# Tuning a nanobody against an Aspergillus Apple domain protein

The target is an Apple domain-containing protein from the fungus Aspergillus, and the sequence here may be just one domain of it.

Target sequence: MLFTTSLLHLAAIFCSLTLATASADCLSELTYNEFASFNGAPITFKYGLLNATACGQYCERVKGCQAWSYVEGGGECDLYSSPALSTTVIHQFAHGRCSDSPVEQN

The binder is a 115-residue nanobody, numbered sequentially rather than by an antibody scheme.

Starting nanobody: QVQLQESGGGLVQAGGSLRLSCAASGSISSKSRETWYRQAPGKQREWVATMFRGRIIIYASSVEGRFTLSRDNAKNTVYLQMNSLKPEDTAVYYCNLRQPGEEYWGQGTQVTVSS

This is the structural model for those sequences.
């Protein structure tokens, strides 16, 4: 009686752990030397990030982040809940979006 | 700590001009970002214009060519010159200051453009 219940508990635990590790990929669309404009304020931001890759990784950890923008010098990383409206070529900027964010019509 | 005070809002006829001011009460870093946002009733807050480190200025497409962002470093004040105003520009305008480890918002100034 005791040994049969232990096997079912282990299976449930493994299922829960696999669901908890899923995360979006926010680095596959990384673009350098572009400023991305967004409609609205970022959901959050951080300074002092080493590079654009760190900014994309920060977006992966923040709930609701779908896109991000990074500026060199101060290491400012802005996170957004919507895709960019447009982009402009400007040195010192980078941006990206997450794999699960809405794809804009082109 | 920095405090921001917006001023210069008001009622103006379409085609008119206003100049908004955002005066900071404390030191502003050379790594600052100054941004204007606006929010019309029942709408999400909208980005208007940003100045990065006193040098790079970027405008939303809806205001480019009509609005001009500038800064007076001696007065720690950022200005938004708004020309050729349209009824669609009616909103509360907020200034935002970001610098390393800090973010500040003003309380907003109302801009109303009558047709």
């Amino acid at each position: 009686m005791l040994f049969t219940t232990s096997l079912l508990h282990l299976a449930a635990i493994f299922c829960s752990l696999t669901l908890a590790t899923a995360s979006a990929d926010c680095l596959s669309e990384l673009t350098y030397n572009e400023f991305a404009s967004f409609n609205g304020a970022p959901i959050t931001f951080k300074y002092g990030l080493l590079n654009a890759t760190a900014c994309g990784q920060y977006c992966e950890r923040v709930k609701g982040c779908q896109a991000w923008s990074y500026v060199e010098g101060g290491g400012e990383c802005d996170l957004y809940s919507s895709p960019a409206l447009s982009t402009t070529v400007i040195h010192q900027f980078a941006h990206g979006r997450c794999s699960d964010s809405p794809v804009e019509q082109n | 700590q920095v405090q921001l005070q917006e001023s210069g809002g008001g009622l103006v006829q379409a085609g008119g001009s206003l100049r908004l001011s955002c005066a900071a009460s404390g030191s502003i870093s050379s790594k600052s970002r100054e941004t204007w946002y606006r929010q019309a009733p029942g709408k999400q807050r909208e980005w208007v214009a940003t100045m990065f480190r006193g040098r790079i200025i970027i405008y939303a497409s809806s205001v480019e060519g009509r609005f001009t962002l500038s800064r007076d470093n001696a007065k720690n004040t950022v200005y938004l010159q708004m020309n050729s105003l349209k009824p669609e520009d009616t909103a509360v305008y907020y200034c935002n200051l970001r610098q390393p480890g800090e973010e500040y918002w003003g309380q907003g100034t109302q801009v109303t453009v009558s047709s």

The site on the target combines strand residues, including aromatic F35, F45 and F93, aliphatic V71 and acidic E76 and D78, with loops carrying N39 to P42, Y47, E72 to G74, I90 and Q92.

All structures and binding outcomes here come from computation, not experiment. Each step mutates the template, meaning the best design so far, and is compared with it. From here on, residues belong to the nanobody unless labelled as the target's.

## Step 1: R53M

R53, in CDR2, hydrogen bonds to the backbone of target E72 and rests against target G73. With methionine here, affinity is expected to stay about the same, so the template stands.

M53 keeps the glycine contact and loses the hydrogen bond, while I56 and I58 pick up target F93. Either the bond is worth little or the new packing offsets it.

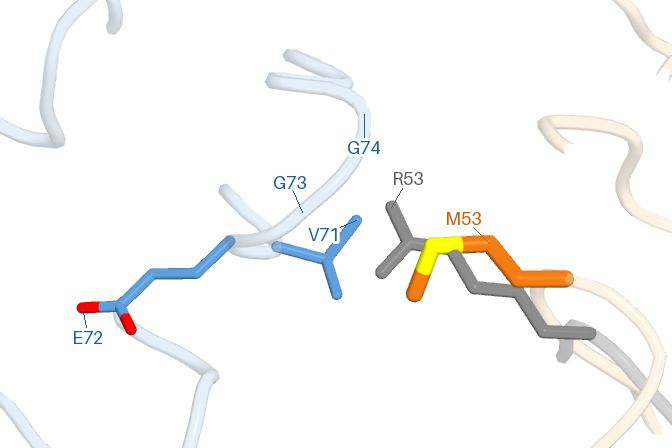
R53M beside target V71 to G74, with the old side chain gray, the new one orange and target residues blue. Here and below, any dashes link polar atoms that lie close in one sampled model; a bond that most other predictions lack is treated as absent in the text.

## Step 2: G101T

G101, in CDR3, only grazes target Y47. The threonine variant is expected to be a weaker binder and is dropped.

It cannot be placed on the target with confidence. The loop may need glycine's flexibility, which a branched side chain would restrict.

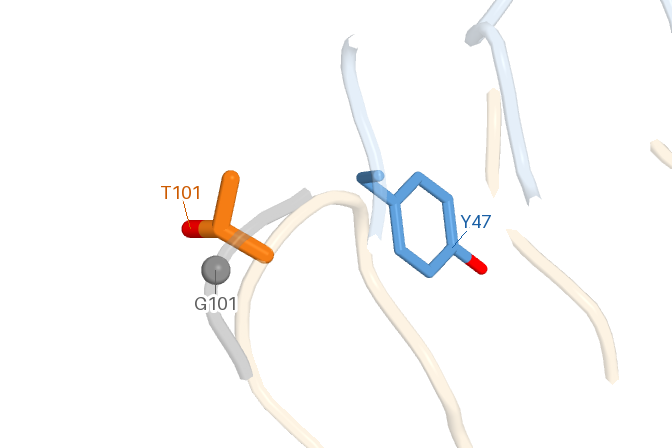
G101T near target Y47, with the variant overlaid on the template's pose.

## Step 3: R33Q

R33, in CDR1, lies against target E76 and forms salt bridges with it and target D78. Swapping in glutamine is expected to reduce affinity sharply, and the template stays.

No reliable binding geometry emerges. Glutamine probably gives up the charge pairing without offering anything in return.

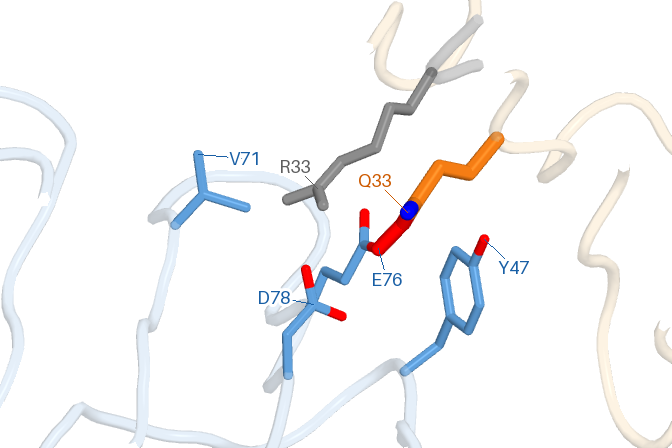
R33Q with target Y47, V71, E76 and D78.

## Step 4: K31L+R33V+R53F

K31, in CDR1, brushes target Y47 and G73. R33 holds its salt bridges, and R53 its hydrogen bond to the target E72 backbone. The triple mutant is expected to be a much stronger binder and becomes the template.

L31 packs against target Y47 and G74, and its backbone hydrogen bonds to that tyrosine. F53 covers target V71 and G74, while V33 only skims target Y47 and E76. In the framework, Y37 gains hydrogen bonds to the backbone of target G40 and A41, and the R45 backbone bonds to target N39.

Glycines leave the target's backbone exposed, which plausibly suits a flat ring. No single mutation can take the credit, but the R33 salt bridges are evidently dispensable in this combination.

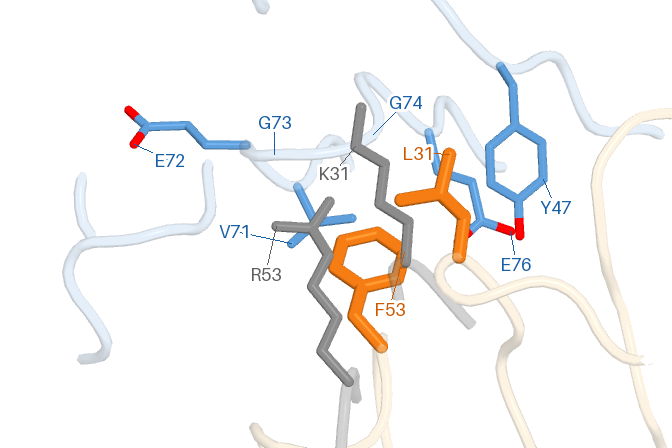
R53F and K31L with target Y47, V71 to G74 and E76.

## Step 5: F52Y

F52, in CDR2, sits on a hydrophobic patch formed by target F35, V71 and F93. Adding a hydroxyl is expected to leave affinity essentially unchanged, and the template is kept.

Y52 touches the same residues, though the bond from R45 to target N39 disappears. The shared ring seems to do the work in this background.

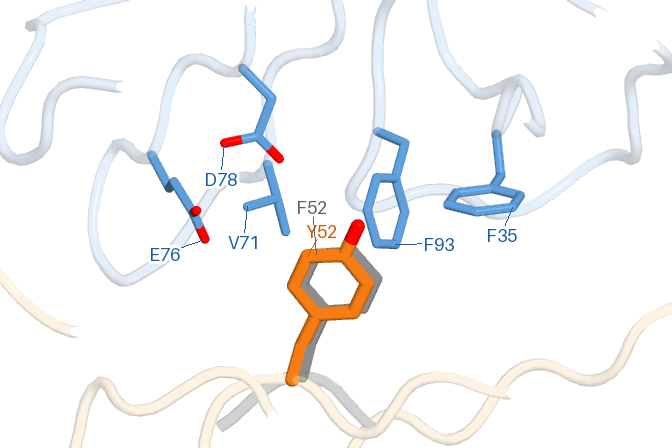
F52Y among target F35, V71, E76, D78 and F93.

## Step 6: I58V+P100K

I58, in CDR2, contacts target F35, I90 and F93, and P100, in CDR3, leans on target Y47. Together the mutations are expected to enhance affinity, and both are carried forward.

V58 keeps the phenylalanines but lets go of target I90, and K100 hardly reaches target Y47. V33 now packs against target E76, and framework E46 against target N39, while the hydrogen bonds from L31 and Y37 are lost. These contacts do not readily explain the gain. Perhaps the nanobody settles differently, or lysine suits the acidic site from a distance.

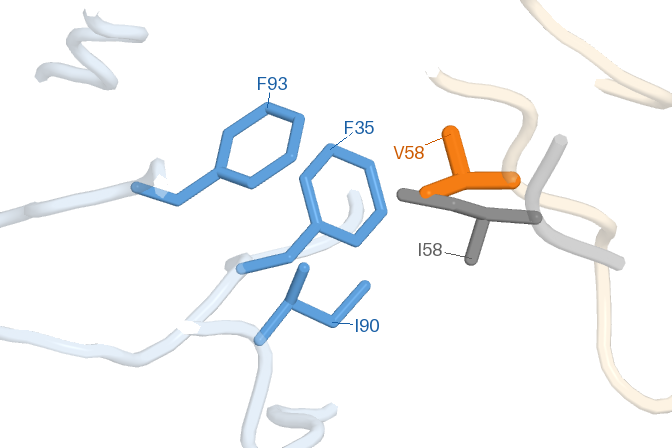
I58V with target F35, I90 and F93.

## Step 7: V33Q+K100G

V33 rests against target E76, and K100 lightly touches target Y47. This pair is expected to give a far weaker binder and is discarded.

Q33 keeps its contact and adds a hydrogen bond to target D78, and S32 gains one to target Y47, which G100 only grazes. However, L31 leaves target Y47 and F52 leaves target V71. The new polar bonds may not repay the lost packing. Step 3 casts suspicion on glutamine, but glycine could also loosen CDR3.

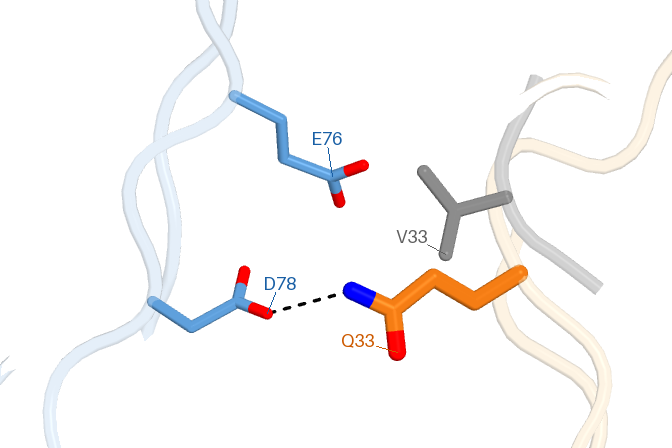
V33Q next to target E76 and D78.

## Step 8: G101F

G101 sits at the fringe of target F45 and Y47. A large drop in affinity is expected with phenylalanine, so glycine stays.

Despite its size, F101 makes only glancing contact with those rings. Around target N39, E46 loses its contact and Y37 gains one. As with threonine, the cost may lie in the shape of the loop.

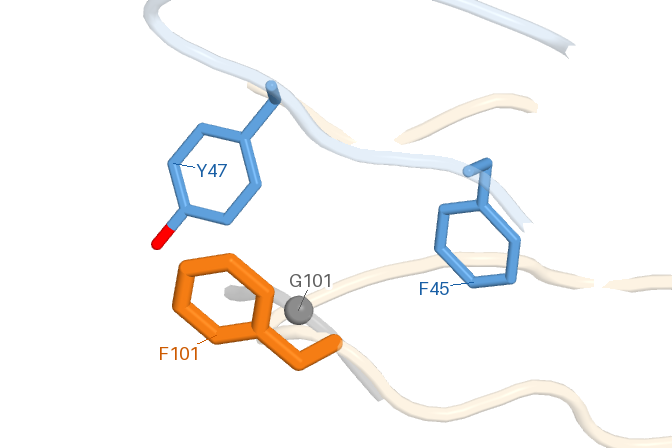
G101F near target F45 and Y47.

## Step 9: F52D

In the current template, F52 touches target F35, V71, E76 and F93. Aspartate is expected to make a much weaker binder and is not kept.

The model finds no dependable placement. The mutation removes a ring from a hydrophobic patch and puts a negative charge near target E76, both likely penalties.

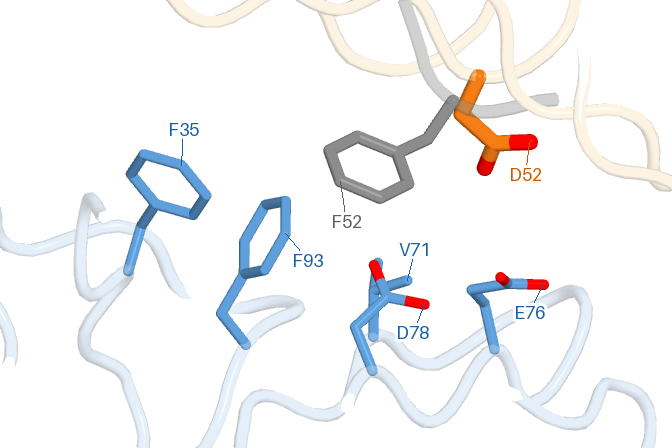
F52D overlaid on the template's pose, with target F35, V71, E76, D78 and F93.

## Step 10: V33L+V58T+K100Y

V33 contacts target E76, V58 meets target F35 and F93, and K100 skims target Y47. Changing all three is expected to reduce affinity greatly, leaving the template as it is.

The complex is too uncertain to read contacts from. Threonine would bring a hydroxyl to a greasy surface, and leucine or tyrosine might crowd their neighbours, but these effects cannot be separated.

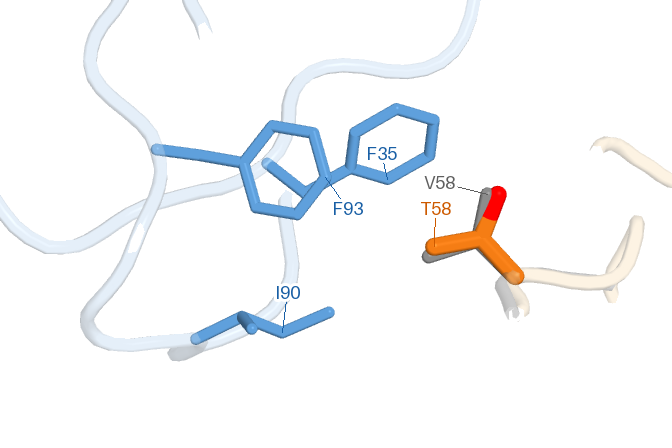
V58T overlaid on the template's pose, with target F35, I90 and F93.

## Step 11: F52Y

This mutation returns on a template that now includes V58 and K100, where F52 contacts target F35, V71, E76 and F93. The variant is expected to be a stronger binder and takes over as the template.

Y52 gives up target F35 and keeps the rest, while Y37 replaces E46 against target N39. The hydroxyl may suit the acidic edge of the patch, although no new hydrogen bond appears. Set beside step 5, this suggests that a mutation's value depends on its background.

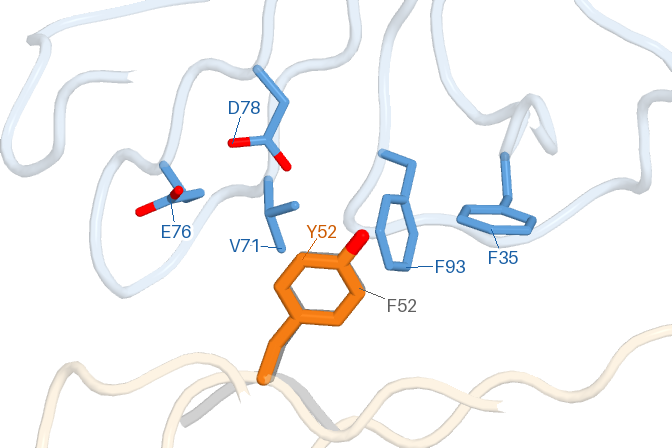
F52Y in the later template, with target F35, V71, E76, D78 and F93.

## Step 12: R55L+G101K

R55, in CDR2, brushes target G73, and G101 borders target F45 and Y47. Affinity is expected to fall with this pair, and neither mutation is retained.

L55 has no stable contact, and K101 merely grazes target F45. Y37 regains a hydrogen bond to the target A41 backbone. Losing glycine is a plausible cause, given steps 2 and 8, though R55L may contribute.

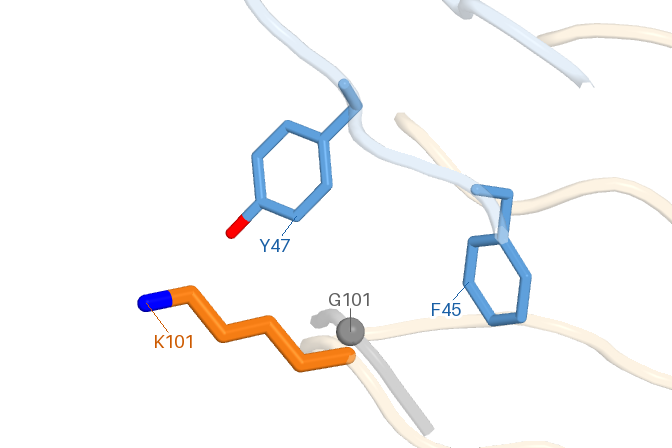
G101K near target F45 and Y47.

## Step 13: R98Y

R98, in CDR3, lies along target P42 and F45 and forms salt bridges with target E76 and D78. The tyrosine variant is expected to be a far weaker binder and is set aside.

Its position on the target is unresolved. With R33 gone, R98 supplies the remaining salt bridges to the acidic pair, and a neutral ring probably cannot substitute.

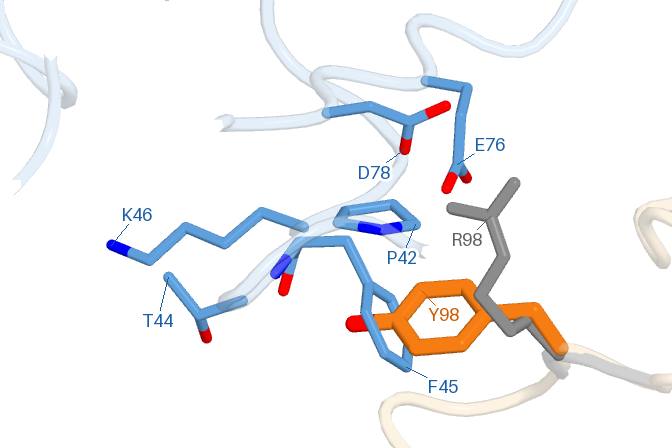
R98Y overlaid on the template's pose, with target P42, T44, F45, K46, E76 and D78.

## Step 14: F53L+I56L+G101A

F53 spans target V71, G73, G74 and E76. I56, also in CDR2, contacts target Q92 and F93, and G101 just reaches target F45 and Y47. The combination is expected to reduce affinity steeply, so the template holds.

L53 retains only the glycines, L56 loses target F93, and A101 only brushes target Y47. Thinner hydrophobic packing and the loss of G101 could both be responsible.

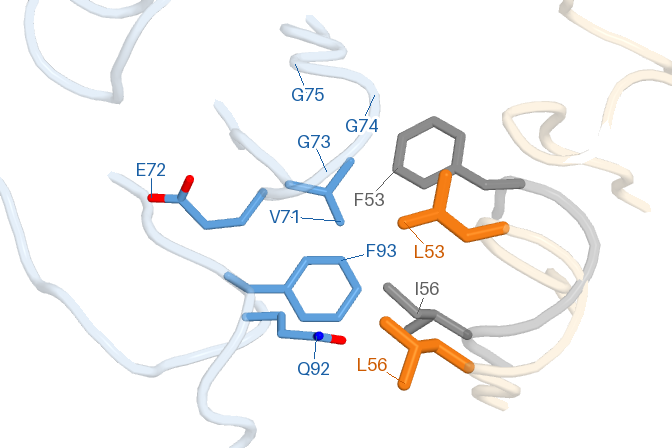
F53L and I56L with target V71 to G75, Q92 and F93.

## Step 15: L31I+F53L

L31 lies against target Y47, and F53 covers the target's V71 to G74 stretch along with target E76. A much weaker binder is expected, and both mutations are dropped.

I31 keeps target Y47 and adds target G74, but L53 only skims the stretch, and V58 loses target F93. Leucine appears to cover this surface less well than a ring, though it is never tested alone.

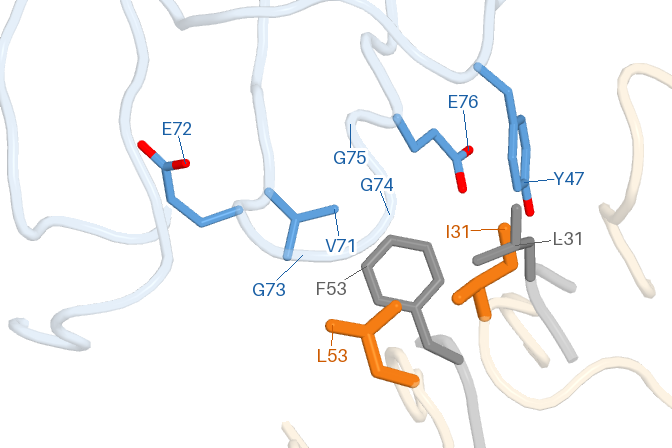
F53L and L31I with target Y47 and V71 to E76.

## Step 16: F53W+I56R

F53 rests on target V71, G73, G74 and E76, while I56 meets target Q92 and F93. These mutations are expected to reduce affinity severely and are not adopted.

No trustworthy complex is predicted. Tryptophan may be too large for its spot, or arginine a poor partner for the hydrophobic patch.

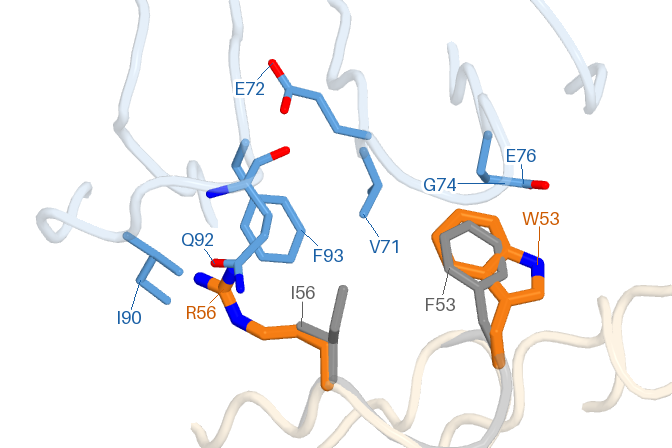
F53W and I56R overlaid on the template's pose, with target V71, E72, G74, E76, I90, Q92 and F93.

## Step 17: V33Q+E34V

V33 touches target E76, whereas its neighbour E34 has no lasting contact with the target. The double mutant is expected to be a far weaker binder, and the template remains.

Its placement is uncertain. Glutamine at 33 has now accompanied a large predicted loss in each background tried, so it is the likelier culprit, although E34V could disturb the nanobody itself.

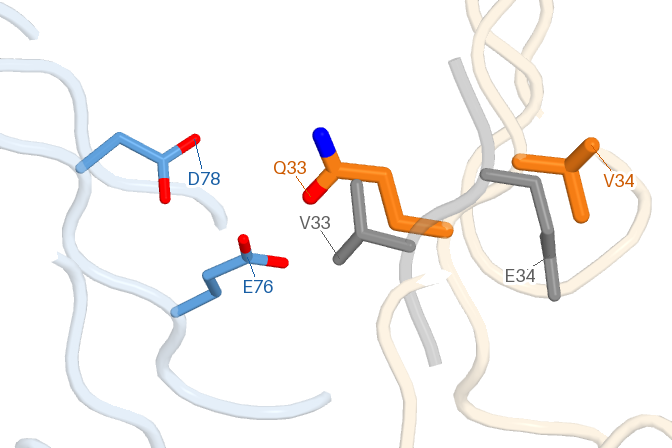
V33Q and E34V with target E76 and D78.

## Step 18: Y52F+I56Y+G101Y

Y52 contacts target V71, E76 and F93, I56 contacts target Q92 and F93, and G101 grazes target F45 and Y47. This set is expected to reduce affinity substantially and is left behind.

F52 trades target E76 for target F35, Y56 adds target V71, and Y101 packs against target Y47. The extra contacts do not explain the loss. Undoing step 11 and replacing G101, each unfavorable alone, may outweigh them.

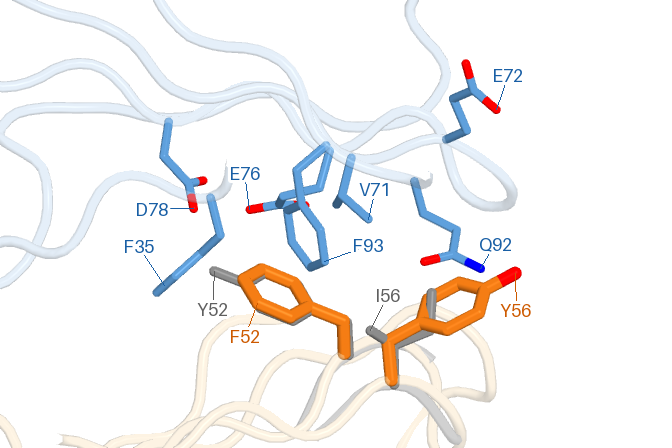
Y52F and I56Y with target F35, V71, E72, E76, D78, Q92 and F93.

## Step 19: Y52K

Y52 lies across target V71, E76 and F93. With lysine, the nanobody is expected to be a much weaker binder, so tyrosine stays.

The model cannot settle on a bound arrangement. Lysine might have paired with the nearby acids, but it fares poorly, as aspartate did, suggesting that this position needs a ring more than either charge.

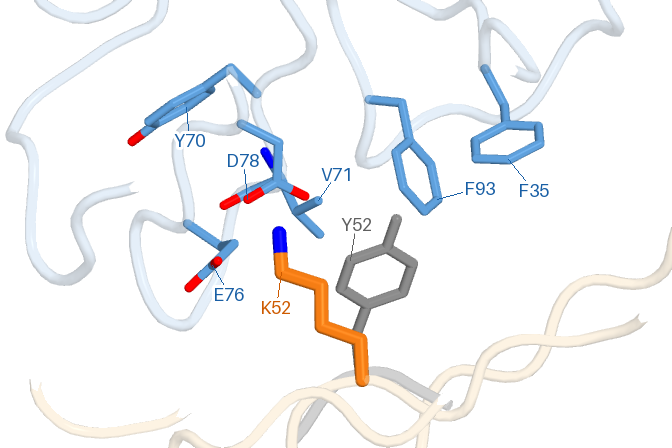
Y52K overlaid on the template's pose, with target F35, Y70, V71, E76, D78 and F93.

## The best design

The template from step 11 is the best overall, carrying K31L+R33V+F52Y+R53F+I58V+P100K. It is expected to be a much stronger binder than the starting nanobody, and its interface is predicted with confidence.

Final nanobody: QVQLQESGGGLVQAGGSLRLSCAASGSISSLSVETWYRQAPGKQREWVATMYFGRIIVYASSVEGRFTLSRDNAKNTVYLQMNSLKPEDTAVYYCNLRQKGEEYWGQGTQVTVSS

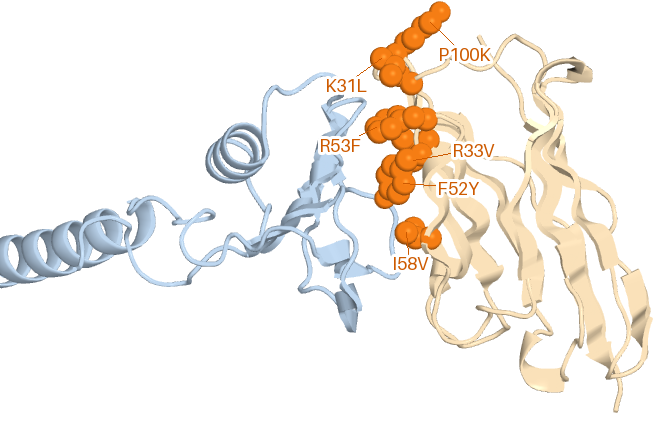
The final complex, with the target pale blue, the nanobody pale orange and side chains that differ from the start as orange spheres.

## What this target wants

The predictions favor hydrophobic coverage from CDR2 and a well-placed positive charge from CDR3. Position 52 does best with an aromatic ring over target V71 and F93, preferably tyrosine in the final background. Arginine at 98 pairs with target E76 and D78 while lying along target P42 and F45.

Phenylalanine is favored at 53, over the target's glycine loop, with aliphatic I56 and V58 around target F93. In CDR1, L31 meets target Y47 and compact V33 meets target E76. These preferences, like K100, come from combined mutations and are less certain. Framework Y37, W47 and W105 complete the interface along the target's F35 to A41 stretch, with E103 against target F45, but none of these was varied.

The predictions argue against a charge at 52, glutamine at 33, losing arginine at 98 and replacing glycine at 101, even when the change brings a new contact.